# Exploring a nanobody's interface with thiazole synthase

Target, thiazole synthase (possibly a single domain): MRIQLNGEPYEVPAGESVAALLSRLELTGRRVAVELNLDIVPRSQHETTALNEGDQVEVVHAIGGG

Starting nanobody, numbered sequentially along the chain: QLQLQESGPGLVKPSETLSLTCTVSGGPIISSGVRLGWIRQPPGKGLEWIGHIDDSGITNYNPSLENRVTISVDTSKNQFSLKLSSVTAADTAVYYCARRELEELLGLIKIVRGQGTLVTVSS

The predicted pose of the binder on its target:
Amino acid sequence: MRIQLNGEPYEVPAGESVAALLSRLELTGRRVAVELNLDIVPRSQHETTALNEGDQVEVVHAIGGG
Amino acid sequence: QLQLQESGPGLVKPSETLSLTCTVSGGPIISSGVRLGWIRQPPGKGLEWIGHIDDSGITNYNPSLENRVTISVDTSKNQFSLKLSSVTAADTAVYYCARRELEELLGLIKIVRGQGTLVTVSS
């Protein structure tokens, strides 16, 4: 199924969870913020939150120097 | 604190255009890293992303709706709007507006969402 990930089309398996997406991006265990459809997905819900066709997903991690 | 409030008709006839306005109070509607968007929840279903407009005026819409959706901003009124054309009963939902602010260097997302407004499409 096709989602929008950080502004780009991205293909994932049907029923893929947020946690599985993060693993595919090699971000498991990293400090990230996840926005799904203009809502924050808390870390405790990553494994139980499924993605759907047409979802808008933003994955943000702190890589800049503050 | 920023607050968002949806307004518009709660009843829309099939084939007509659903039109909603979101009023932002307690701060500016646009600043760097802001997206202004609409989501909806049909009865008994999950949230569905409709689309958003960013601080540069670039729009992105859910492909399933993109031919019927217009999102626009009126900075002079601190408001943004949704128009969804050619509605059917499938468009009955609670509609929410949202303002998302992103601090990319800090990896921080802040979202403020309205309370939601039910729009029923019925004869």
């Amino acid at each position: 199924m096709r989602i929008q990930l950080n502004g780009e089309p991205y293909e994932v398996p049907a029923g893929e969870s947020v946690a599985a997406l993060l693993s595919r991006l090699e971000l498991t265990g990293r400090r990230v913020a996840v926005e799904l459809n203009l809502d924050i997905v808390p870390r405790s819900q990553h494994e139980t939150t499924a993605l759907n066709e047409g979802d808008q997903v933003e994955v943000v991690h702190a890589i800049g120097g503050g | 604190q920023l607050q968002l409030q949806e307004s518009g008709p709660g009843l829309v006839k099939p084939s007509e255009t659903l039109s909603l306005t979101c009023t932002v109070s307690g701060g500016p509607i646009i600043s760097s890293g802001v997206r202004l968007g609409w989501i909806r929840q049909p009865p008994g279903k999950g949230l569905e992303w409709i689309g958003h407009i960013d601080d540069s005026g670039i729009t992105n819409y859910n492909p399933s709706l993109e031919n019927r959706v217009t999102i626009s901003v009126d900075t002079s009124k601190n408001q943004f709007s949704l128009k969804l054309s050619s509605v059917t009963a499938a468009d009955t939902a609670v509609y929410y507006c949202a303002r998302r602010e992103l601090e990319e260097l800090l990896g921080l997302i802040k979202i403020v969402r309205g309370q939601g407004t039910l729009v029923t499409v019925s004869s």

All structures and binding effects here come from evaluating computer-modelled interfaces, and none was measured.

## The charged contacts and the surface around target L38

Is R100K, in the binder's CDR3 loop, tolerated without loss of affinity?

Prediction: No, affinity falls relative to the starting design, which remains the template, the best design so far. Binder R100 lies against target E35 and forms a salt bridge with it. Lysine keeps that pairing and also reaches target E58 and L38, while nearby loop residues gain contacts. These additions leave the loss unexplained, although arginine's broad, flat charged group may suit the site better.

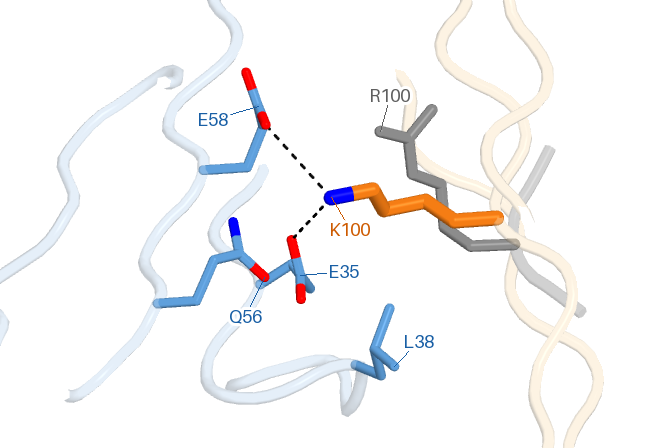
R100K near target E35, L38, Q56 and E58, with the old side chain gray, the new one orange and target residues blue. Each close-up shows one of several predicted models, with close polar atoms joined by dashes; the discussion ignores those that don't recur across predictions.

Does R35Y+L108K+K110P compromise binding?

Prediction: Yes, severely. In the template, CDR1 residue R35 forms a salt bridge with target E58, while binder L108 and K110 make no lasting contact. The candidate cannot be placed reliably on the target. Tyrosine removes a positive charge and proline may distort CDR3, but their effects cannot be separated.

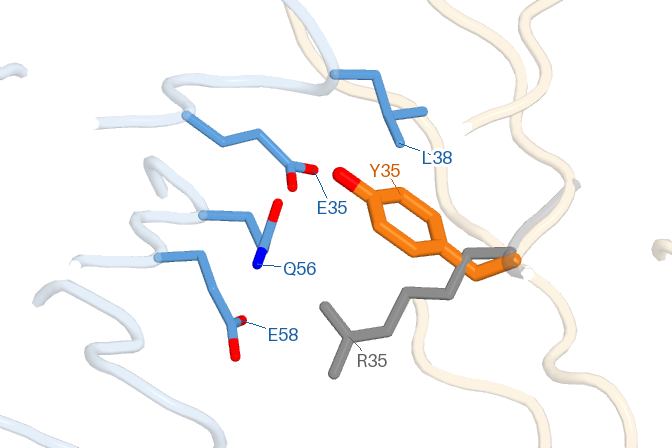
R35Y overlaid on the template's pose, beside target E35, L38, Q56 and E58.

Could I111P give the binder a tighter hold on the target?

Prediction: No, a much looser one. Binder I111 rests against target L38, D39 and I40, and with proline no dependable binding arrangement emerges. Proline restricts the backbone and lacks an amide hydrogen, so it may upset the shape of CDR3's end.

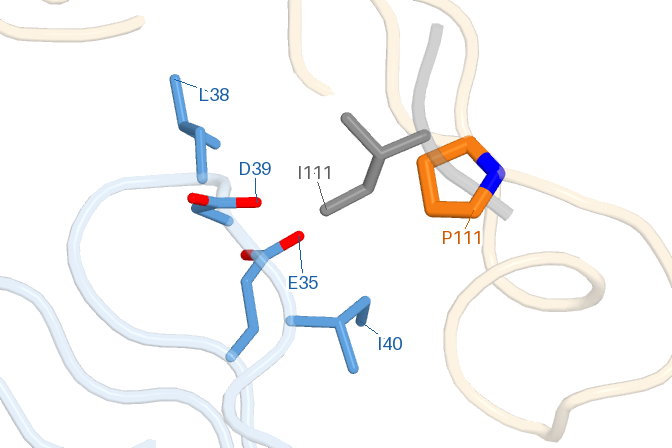
I111P beside target L38, D39 and I40.

Can the binder take R35Y+G37M+R100N without losing affinity?

Prediction: No, affinity drops sharply. The two arginines supply the template's salt bridges to target E58 and E35, and binder G37 just grazes target L38. The candidate's position is uncertain. Losing both charges is a plausible cause, as is crowding by methionine.

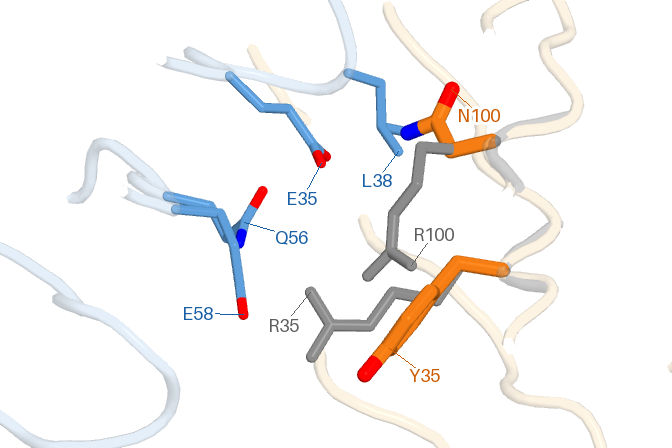
R35Y and R100N superimposed on the template's pose, near target E35, L38 and E58.

Is binding compromised by R35K+L108E+I111A?

Prediction: No, it strengthens, and this candidate becomes the template. Binder K35 preserves the salt bridge to target E58, position 108 still has no consistent partner, and A111 only brushes target L38, D39 and I40. Elsewhere, binder H52 gains contact with target L38, and R100 adds a salt bridge to target E58. The smaller alanine may let the surfaces settle differently, but no single substitution can take the credit.

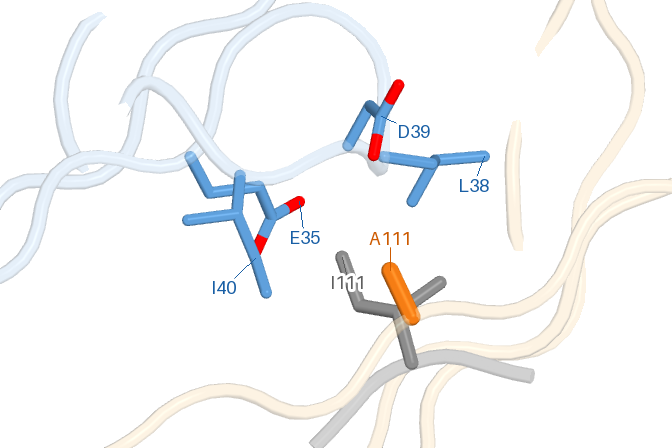
I111A with target E35, L38, D39 and I40.

## CDR3 along the target's strands

Could L102Y tighten the new template's hold?

Prediction: No, the hold loosens greatly. Binder L102 sits against V60 on a target strand, a pairing of two aliphatic side chains. The tyrosine candidate finds no convincing fit, perhaps because its larger, rigid ring cannot use the same space.

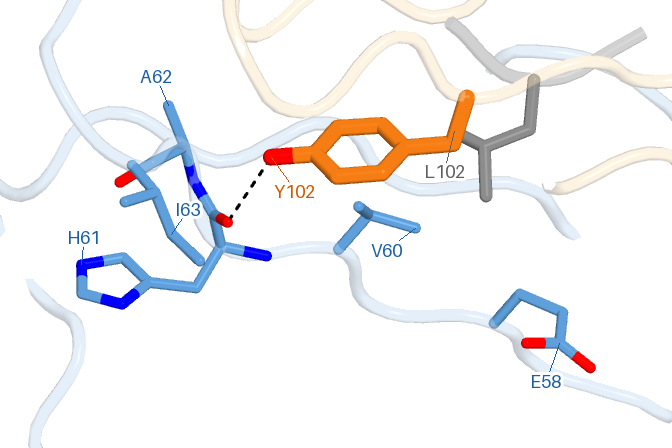
L102Y near target E58, V60, H61 and A62.

Is A98S+R100L+E108D tolerated with affinity intact?

Prediction: No, much of the affinity is lost. In the template, A98 contacts target L38, R100 bridges to target E35 and E58, and E108 has no regular partner. No trustworthy complex emerges. Leucine cannot replace the salt bridges, and serine makes a nonpolar contact more polar, so either could contribute.

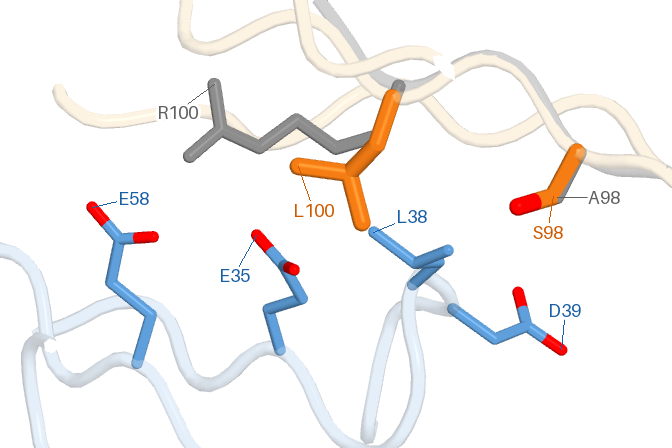
A98S and R100L overlaid on the template's pose, with target E35, L38, D39 and E58.

Does L102D weaken binding?

Prediction: Yes, drastically. Aspartate replaces the leucine lying against target V60, and the binder's placement becomes unreliable. A short, negatively charged side chain is probably a poor partner for valine, and the target's nearby E35 and E58 may repel it.

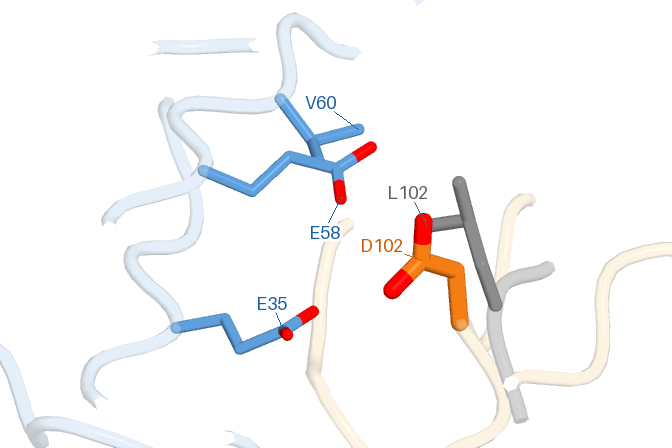
L102D set onto the template's pose, beside target E35, E58 and V60.

Might R100Q+G107A+E108A give a firmer grip?

Prediction: No, a far weaker one. Glutamine can form hydrogen bonds but lacks the charge that binder R100 offers target E35 and E58. Binder G107 only skims target A33, V60, H61 and A62, and E108 makes no persistent contact. The lost charge is a likely cause, though the candidate yields no reliable structure to check.

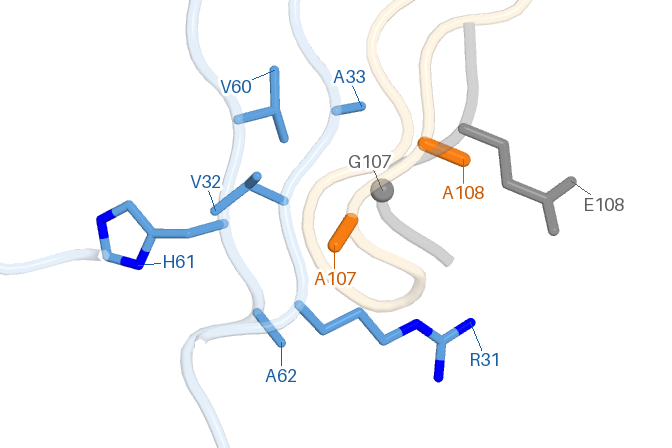
G107A and E108A near target R31 to A33 and V60 to A62.

Does affinity survive R100G+L102I+G107A?

Prediction: No, it falls steeply. Glycine removes the side chain linking the binder to target E35 and E58, isoleucine changes the shape presented to target V60, and alanine adds a methyl group at lightly engaged position 107. How this candidate would sit is unclear. Suspicion again falls on losing R100, without clearing the other substitutions.

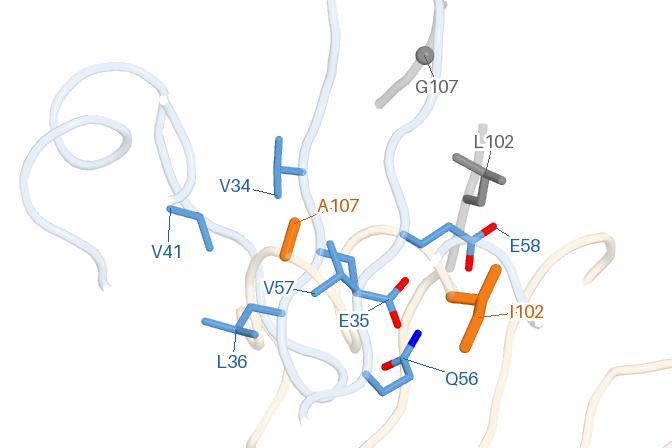
L102I and G107A overlaid on the template's pose, with target residues including V34, E35 and E58.

Does G107I compromise binding?

Prediction: It doesn't; it strengthens it, and G107I is carried into the template. Where glycine made only glancing contact, isoleucine nestles against target R31, V32, A33, V60, H61 and A62. Neighbouring binder L106 also gains a backbone hydrogen bond to target R31. The branched hydrophobic side chain appears to cover a surface that glycine left unused. This also makes lack of room at 107 a less likely reason for the losses involving G107A.

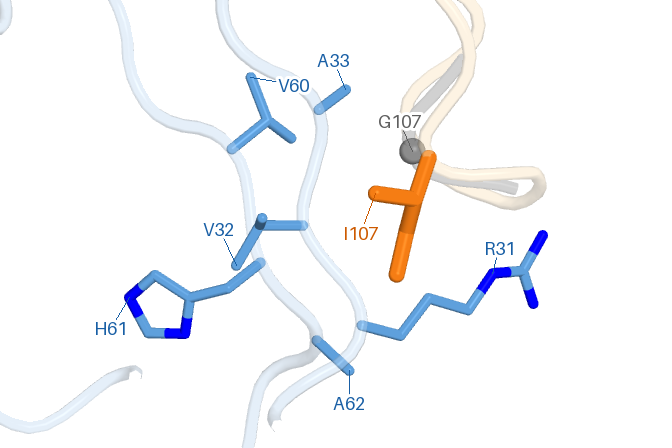
G107I among target R31, V32, A33, V60, H61 and A62.

Could L102M+I109L+A111N make the hold tighter?

Prediction: No, it becomes much looser. Binder M102 still meets target V60, and L109 keeps target A33, E35 and I40 while adding V34. N111 stays against target I40 and gains hydrogen bonds to D39 and the backbone of L38. However, binder P63 loses target Q4, and binder I107 loses target A33. These contacts do not readily explain so large a drop. A shifted fit, or the cost of stripping water from asparagine, may contribute.

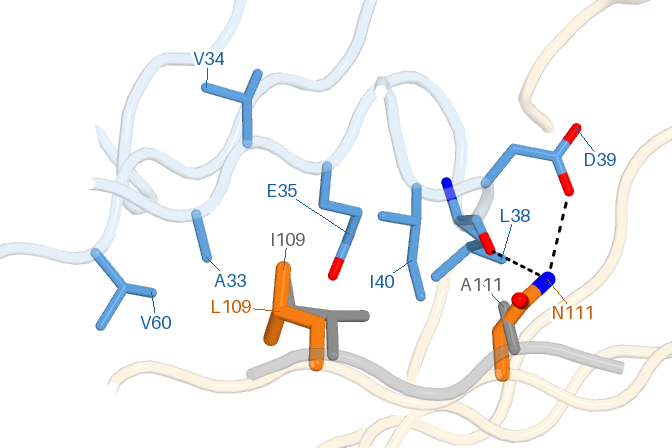
I109L and A111N beside target A33, V34, E35, L38, D39 and I40.

Is R100E tolerated at no cost to affinity?

Prediction: No, the cost is large. The substitution puts a negative charge where binder arginine paired with target E35 and E58, and no credible bound arrangement results. Repulsion probably replaces attraction. Since lysine also fares worse than arginine, both charge and shape seem to matter here.

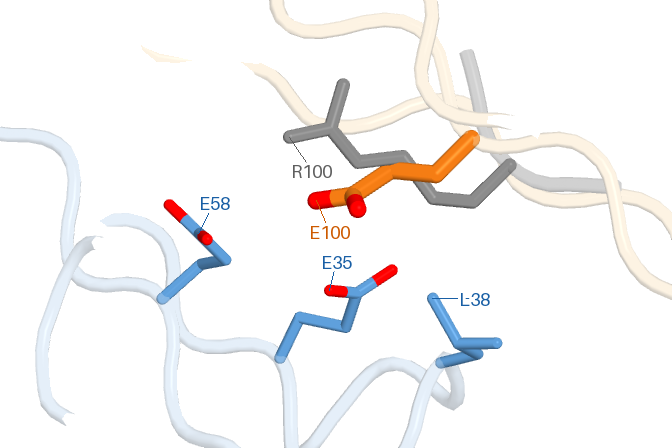
R100E near target E35, L38 and E58.

## The patches around target L38 and R31

Would G37R+A98R+L106M compromise binding?

Prediction: Yes, heavily. Binder G37 and A98 are small residues next to target L38, and two arginines would bring bulk and charge to that hydrophobic side chain. Methionine could in principle keep the backbone hydrogen bond between binder L106 and target R31. Crowding is a reasonable guess, but the candidate has no well-defined placement to confirm it.

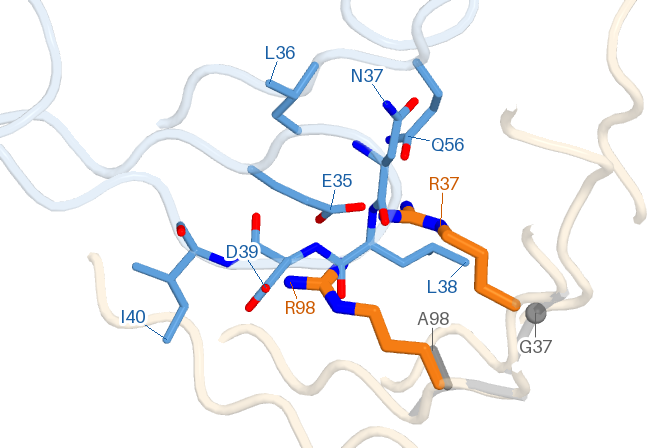
G37R and A98R superimposed on the template's pose, around target E35 to I40 and Q56.

Could K35Y+I107G+E108I secure a tighter hold?

Prediction: No, a far looser one. In the template, K35 touches target L38 and pairs with E58, I107 covers the patch around target A33 and V60, and E108 only brushes A33. The candidate gives up both a positive charge and a hydrophobic anchor, and its docking is uncertain. Either loss could matter, and E108I cannot be judged separately.

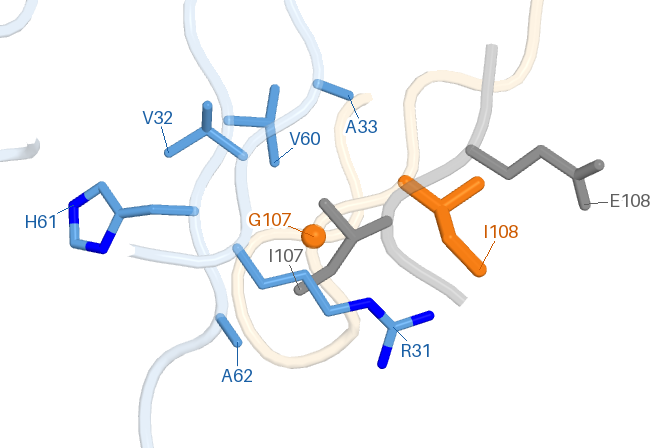
I107G and E108I with target R31 to A33 and V60 to A62.

Can G37A+L102Y+L106G be accommodated without loss of affinity?

Prediction: No, affinity is greatly reduced. Binder G37 borders target L38, L102 leans on target V60, and L106 makes the backbone hydrogen bond to target R31. The candidate's own contacts cannot be established. L102Y is a likely contributor, being harmful alone on an earlier template, though added bulk at 37 or flexibility at 106 may also count.

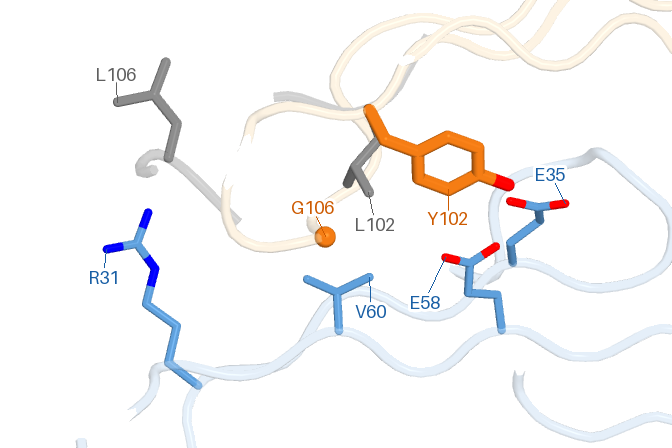
L102Y and L106G overlaid on the template's pose, near target R31, E35, E58 and V60.

## The interface as a whole

The best design carries R35K+G107I+L108E+I111A. Its interface is modelled with confidence, and it is predicted to bind far better than the starting nanobody.

Its sequence: QLQLQESGPGLVKPSETLSLTCTVSGGPIISSGVKLGWIRQPPGKGLEWIGHIDDSGITNYNPSLENRVTISVDTSKNQFSLKLSSVTAADTAVYYCARRELEELLIEIKAVRGQGTLVTVSS

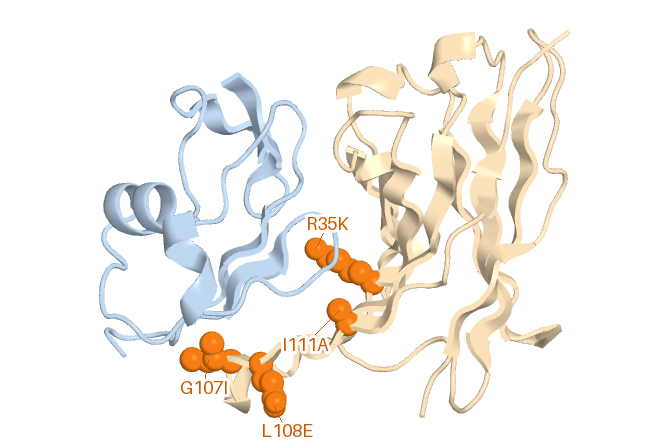
The final complex, with the target pale blue, the binder pale orange and the side chains changed from the start as orange spheres.

The predictions favor positive charge facing the target's glutamates: arginine at binder position 100 for E35 and E58, and a basic residue at 35, here lysine, for E58. They also favor aliphatic side chains along CDR3, with L102 on target V60, I109 across target A33, E35 and I40, and I107 spanning target R31 to A33 and V60 to A62. G107I is the only gain traced to a single substitution.

Around target L38, the favored design keeps binder I39, W49 and H52, with small residues at 37, 98 and 111, although the evidence for small size comes from combined substitutions. The predictions argue against replacing R100, putting tyrosine or aspartate at 102, or placing proline at 111, and less directly against tyrosine at 35. Extra contacts or hydrogen bonds alone do not ensure better predicted binding.